A glutamate on a β-strand stands out at this site, because the binder meets it both through a backbone hydrogen bond and through contact with a tyrosine. It belongs to the target, an EKC/KEOPS complex subunit from Mucoromycota, possibly a single domain of the protein. The binder is a 121-residue nanobody, numbered sequentially and not by an antibody scheme. All structures and binding effects described here are computed, not measured.

Target sequence: MDKTITLEIPLPNERLATIAARVIEVDKELKADQVKRTIAAEGNILKVRFDCYTTKMLRVSVNSFLEYLTMVTRTMEAFQ

Starting nanobody: QVQLQESGGGVVGPGGSLRLACAFSGRINDNWDIAWFRQTPGEERDFVAAILLPMGIKSYGDFVEGRFTITRDNAKNTVNLQMNFLKPEDTADYYCAAKDQGDDDYEYRYWGQGTQVTVSS

A model of the two together, with the target as the first chain:
């Protein structure tokens, strides 16, 4: 896999970034043989790397992830 | 309907640093995806970095390897690219581009004229 994008997503605080990284990492990639995803929290920044075979797969994976992240963060805010 | 103007290009030795700026005629915090691309003659444009505003989500291409940082400057209404540890292979024309995040089309519709970065060995 030679197509790579790295995201840096600022979240409101370090606690939220750490929890988001743990929650998202538990969910398995649906197409792990076609897309590799790694995730870590560094301070209040959620860092995500995507590795894919094609640029189209990168775009799809990033867009799907951002939609998923929006849902996860809204859920966490609702329980605060 | 919007205009972009790059600045900050120049000549630097290997391992050096440059800071590019993209002046944007619209308000950068009005749901814009603003990106940097680079191109060498005879090749397709390569994605360098993007910032999704106002949220501040940053994206980097694979060859960046932690060496470049994209940022916003609200006071100057610019999007900047800090380039560190420059290599000869970073030599290219660097372009700023923008798209409205509300568009379903993922293509960047607005482009600057480019600024040349040369890393001499």

The binder's CDR2 and adjoining framework run alongside the target strand, with binder K58 and Y60 pairing backbone to backbone with target E8 and T6, respectively. Y60 also rests against E8, and binder D62 against target T4. Binder I57 bridges the strand's I9 and L66 of a target helix, while Y106 of CDR3 meets that helix at N63.

The first mutant, I57Y/S59T, alters the bridging isoleucine and a CDR2 serine that grazes target T6 and L7. Predicted binding is greatly reduced, and the starting sequence remains the working design. No reliable binding geometry emerges. Tyrosine may be too bulky for the space between I9 and L66, though its effect cannot be separated from the threonine's.

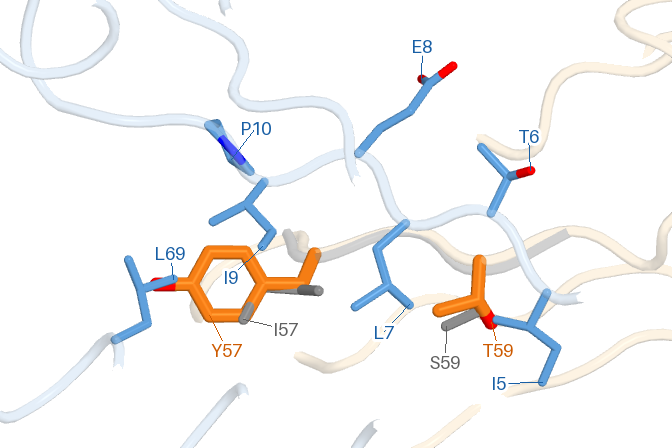
I57Y/S59T laid onto the earlier pose, with old side chains gray, new ones orange, and target residues I5 to P10 and L69 blue. Only one of the repeated predictions is pictured each time, with dashes for its possible hydrogen bonds; the description keeps to bonds found in a majority of the models.

G56P/Y106V replaces a CDR2 glycine that brushes target E8 and P10, along with the tyrosine on target N63. Built from the working design, it is modelled as the weaker binder. Its placement is uncertain, so contacts offer no explanation, although proline may restrict a backbone that glycine leaves flexible.

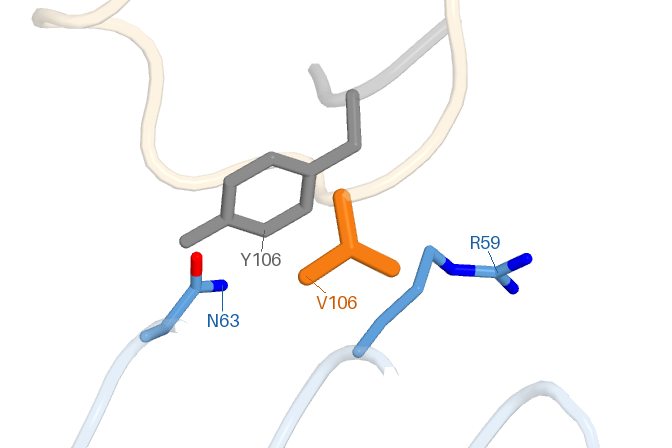
Y106V beside target R59 and N63.

G56H/I57L changes the same glycine and the isoleucine between target I9 and L66. Carrying these mutations, the nanobody is expected to bind less well than the working design. It too lacks a dependable pose. Either the added bulk at 56 or the shifted branch point at 57 could disturb the fit.

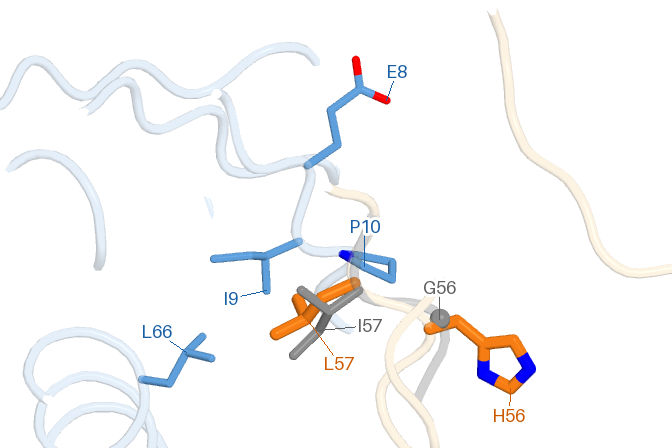
G56H/I57L laid onto the earlier pose, with target E8, I9, P10 and L66.

K99R/Y106L changes two CDR3 residues, a lysine with no lasting target contact and the tyrosine against N63. With both in place, the binder is predicted to bind better, and it becomes the working design. R99 still has no steady partner, whereas L106 lies against target R59 as well as N63. Leucine plausibly suits the aliphatic stretch of the arginine side chain, but neither mutation is tested alone.

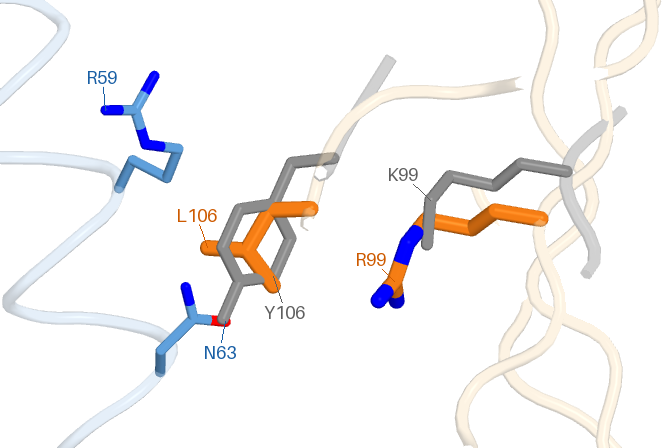
K99R/Y106L with target R59 and N63.

G56D/I57V puts a charge at the glycine near target E8 and P10 and shortens the residue spanning I9 and L66. The computed verdict is an impaired binder. D56 only skims its neighbours, and V57 keeps I9 but loses L66. That loss may matter, as may repulsion between the new carboxylate and E8.

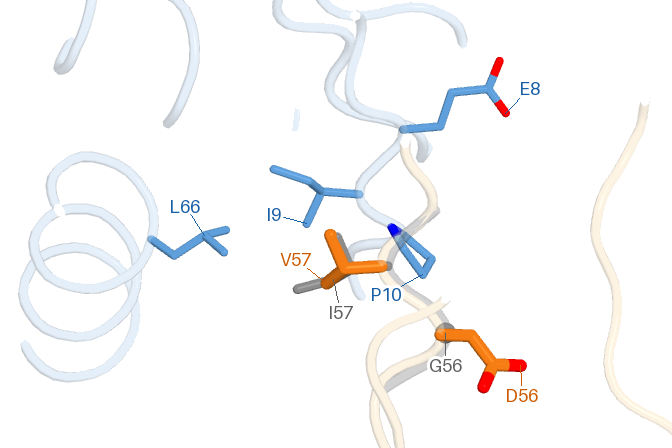
G56D/I57V with target E8, I9, P10 and L66.

K58L replaces the CDR2 lysine whose backbone pairs with target E8. The mutant shows poorer predicted binding. The hydrogen bond survives, so the contacts do not explain the decline.

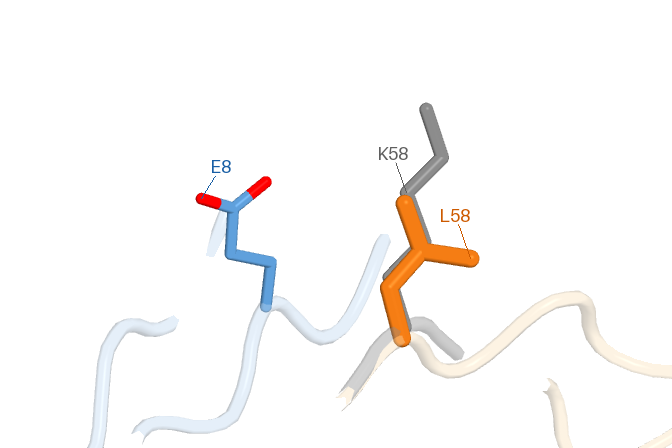
K58L beside target E8.

G56P/K58T alters that lysine together with the glycine at the edge of target E8 and P10. Modelled binding falls sharply, and no trustworthy complex results. Proline may distort the approach to the paired strand, which would fit both mutants containing it, though each carries a second change.

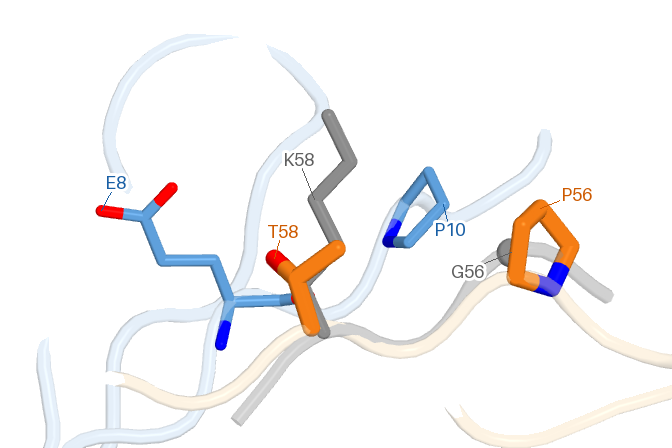
G56P/K58T with target E8 and P10.

M55F exchanges a CDR2 methionine in glancing contact with target P10. This mutant is predicted to be much the weaker binder, and it cannot be placed with confidence. A rigid ring perhaps fails to fit the loop where a flexible methionine can.

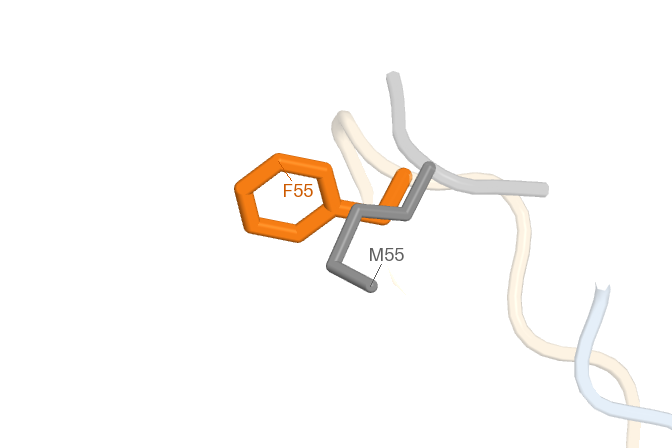
M55F, with no target residue close enough to be drawn.

S59W enlarges the CDR2 serine, which in the working design rests on target I5. So changed, the nanobody is expected to bind more weakly. W59 keeps I5 and also reaches target L7 and L66. More contact need not mean a better fit, and the indole may crowd the paired strands.

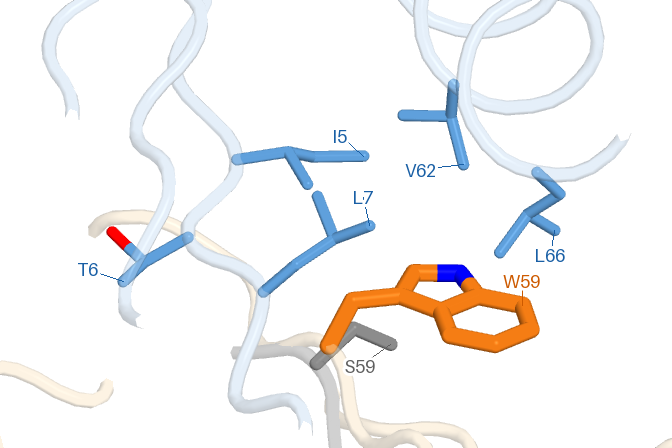
S59W among target I5, T6, L7, V62 and L66.

M55F/L106I changes the methionine near target P10 and the leucine against R59 and N63. With this pair in place, computed binding is far worse, and the pose is unresolved. M55F alone already carries a large penalty, so little can be inferred about isoleucine at 106.

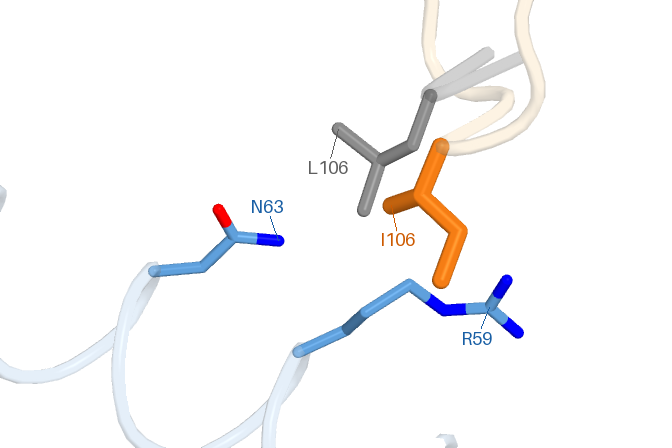
L106I beside target R59 and N63.

D33W/I57V replaces a CDR1 aspartate that has no steady target contact and trims the isoleucine on I9 and L66. The predicted verdict is an improved binder, and both mutations join the working design. W33 lies against target V62 and L66, V57 touches both I9 and L66, and binder L106 gains target V60. The indole probably covers a hydrophobic helix surface that aspartate could not use. Valine at 57 has now accompanied both a loss and a gain, and its own contribution is unknown.

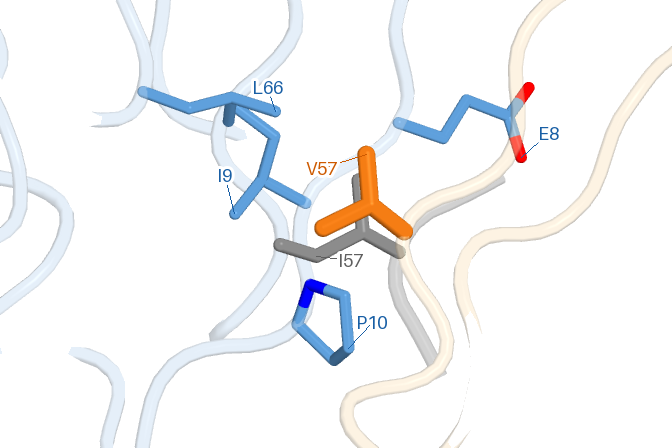
I57V with target E8, I9, P10 and L66.

V57W/L106Y puts aromatic rings in place of the valine on target I9 and L66 and the leucine on R59, V60 and N63, which now also forms a backbone hydrogen bond with R59. Predicted binding drops steeply, leaving no credible pose. Overfilling position 57 would agree with the earlier tyrosine mutant there, and returning to tyrosine at 106 may add to the cost.

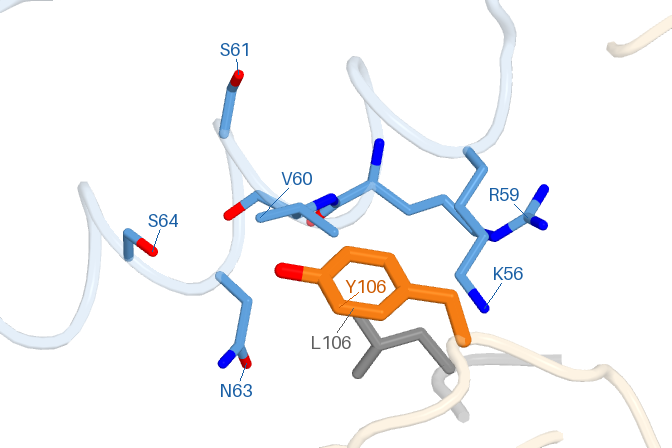
L106Y laid onto the earlier pose, with target K56, R59, V60, S61, N63 and S64.

W33I/L106Q shrinks the tryptophan covering target V62 and L66 and gives a polar side chain to the position against R59, V60 and N63. The mutant is modelled as a far weaker binder than the working design. Its geometry is uncertain, but both mutations plausibly remove hydrophobic cover from the helix.

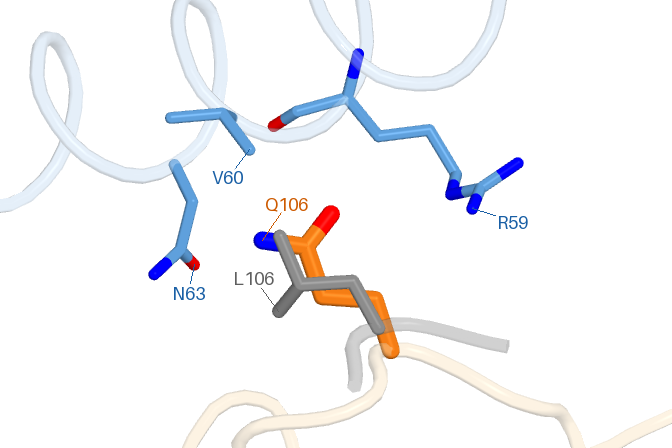
L106Q beside target R59, V60 and N63.

S59P/D105E changes the serine on target I5 and a CDR3 aspartate that lightly touches target K56. Carrying both, the nanobody is expected to bind much less well, and no convincing arrangement is found. Proline between the hydrogen-bonded binder residues K58 and Y60 could deform the strand, although the longer acid at 105 may also contribute.

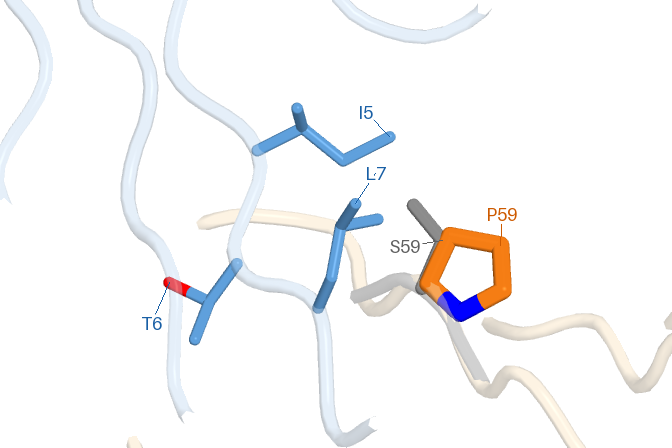
S59P beside target I5, T6 and L7.

S59A removes only the hydroxyl from the serine against target I5. With alanine in place, predicted binding is better, and the mutation is carried forward. A59 still meets I5, so no new partner explains the gain. A small nonpolar methyl probably suits this spot better than a hydroxyl, without the bulk of tryptophan or the constraint of proline.

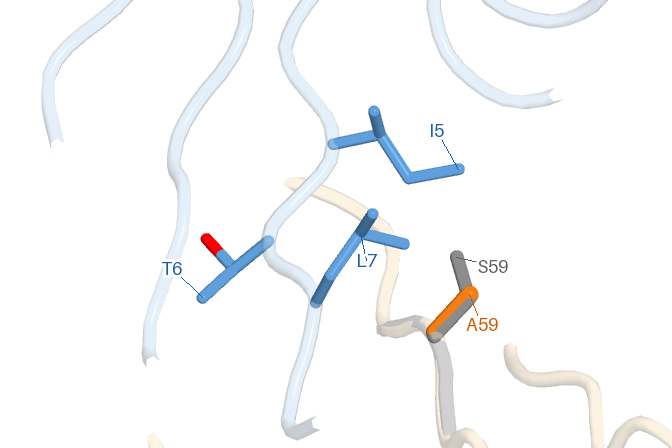
S59A beside target I5, T6 and L7.

K58L/R109K changes the lysine paired with target E8 and a CDR3 arginine lacking any persistent target contact. The computed verdict is a roughly equivalent binder, and the working design stands. L58 retains the backbone bond and K109 finds no steady partner, while binder Y60 loses its contact with E8.

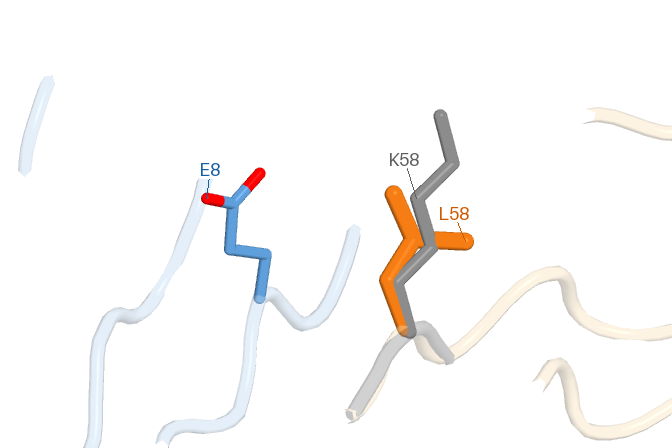
K58L from the double mutant, beside target E8.

K58L is then made alone in the present working design, again at the residue paired with target E8. The mutant shows essentially unchanged predicted binding and is not kept. Once more the backbone bond persists and binder Y60 leaves E8. The same mutation was unfavourable earlier, so its cost appears to depend on the surrounding sequence.

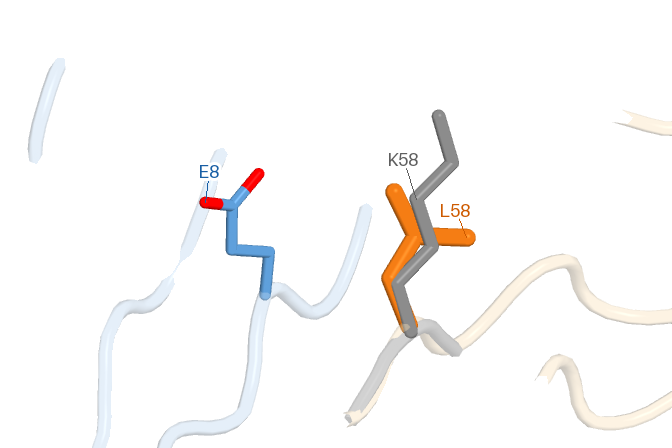
K58L alone, beside target E8.

The best design overall is D33W/I57V/S59A/K99R/Y106L, which has a confidently modelled interface and is predicted to bind far better than the starting nanobody.

Final sequence: QVQLQESGGGVVGPGGSLRLACAFSGRINDNWWIAWFRQTPGEERDFVAAILLPMGVKAYGDFVEGRFTITRDNAKNTVNLQMNFLKPEDTADYYCAARDQGDDDLEYRYWGQGTQVTVSS

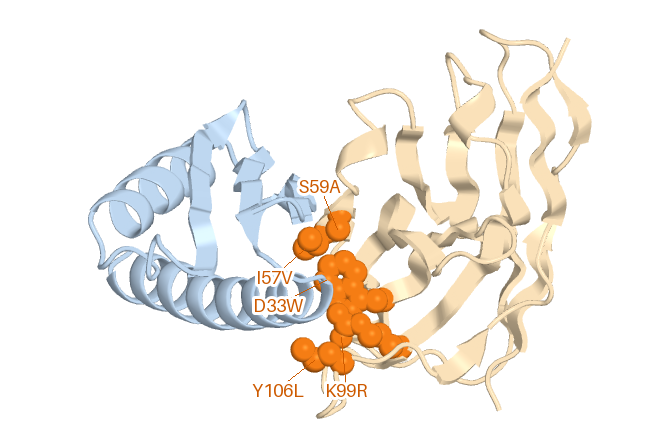
The final complex, with the target pale blue, the binder pale orange and the side chains that differ from the start shown as orange spheres.

The predictions favour a binder that pairs with the target strand and covers the neighbouring helix. Along the strand, the backbones of binder K58 and Y60 bond to target E8 and T6, binder A59 and framework F47 meet target I5, and binder D62 meets T4. Position 59 does best small and nonpolar, and position 57 with a compact β-branched residue, valine or isoleucine, between target I9 and L66.

On the helix, the favoured combination places tryptophan at binder 33 over target V62 and L66, and leucine at 106 against R59, V60 and N63, although each arrived with another mutation. Polar contacts flank the leucine, with a backbone hydrogen bond between binder D105 and target K56 and a salt bridge from binder E107 to target R59. The predictions argue against phenylalanine at binder 55 and tryptophan at 59. On the less direct evidence of double mutants, they also discourage aromatic rings at 57, proline at 59 and replacing the glycine at 56.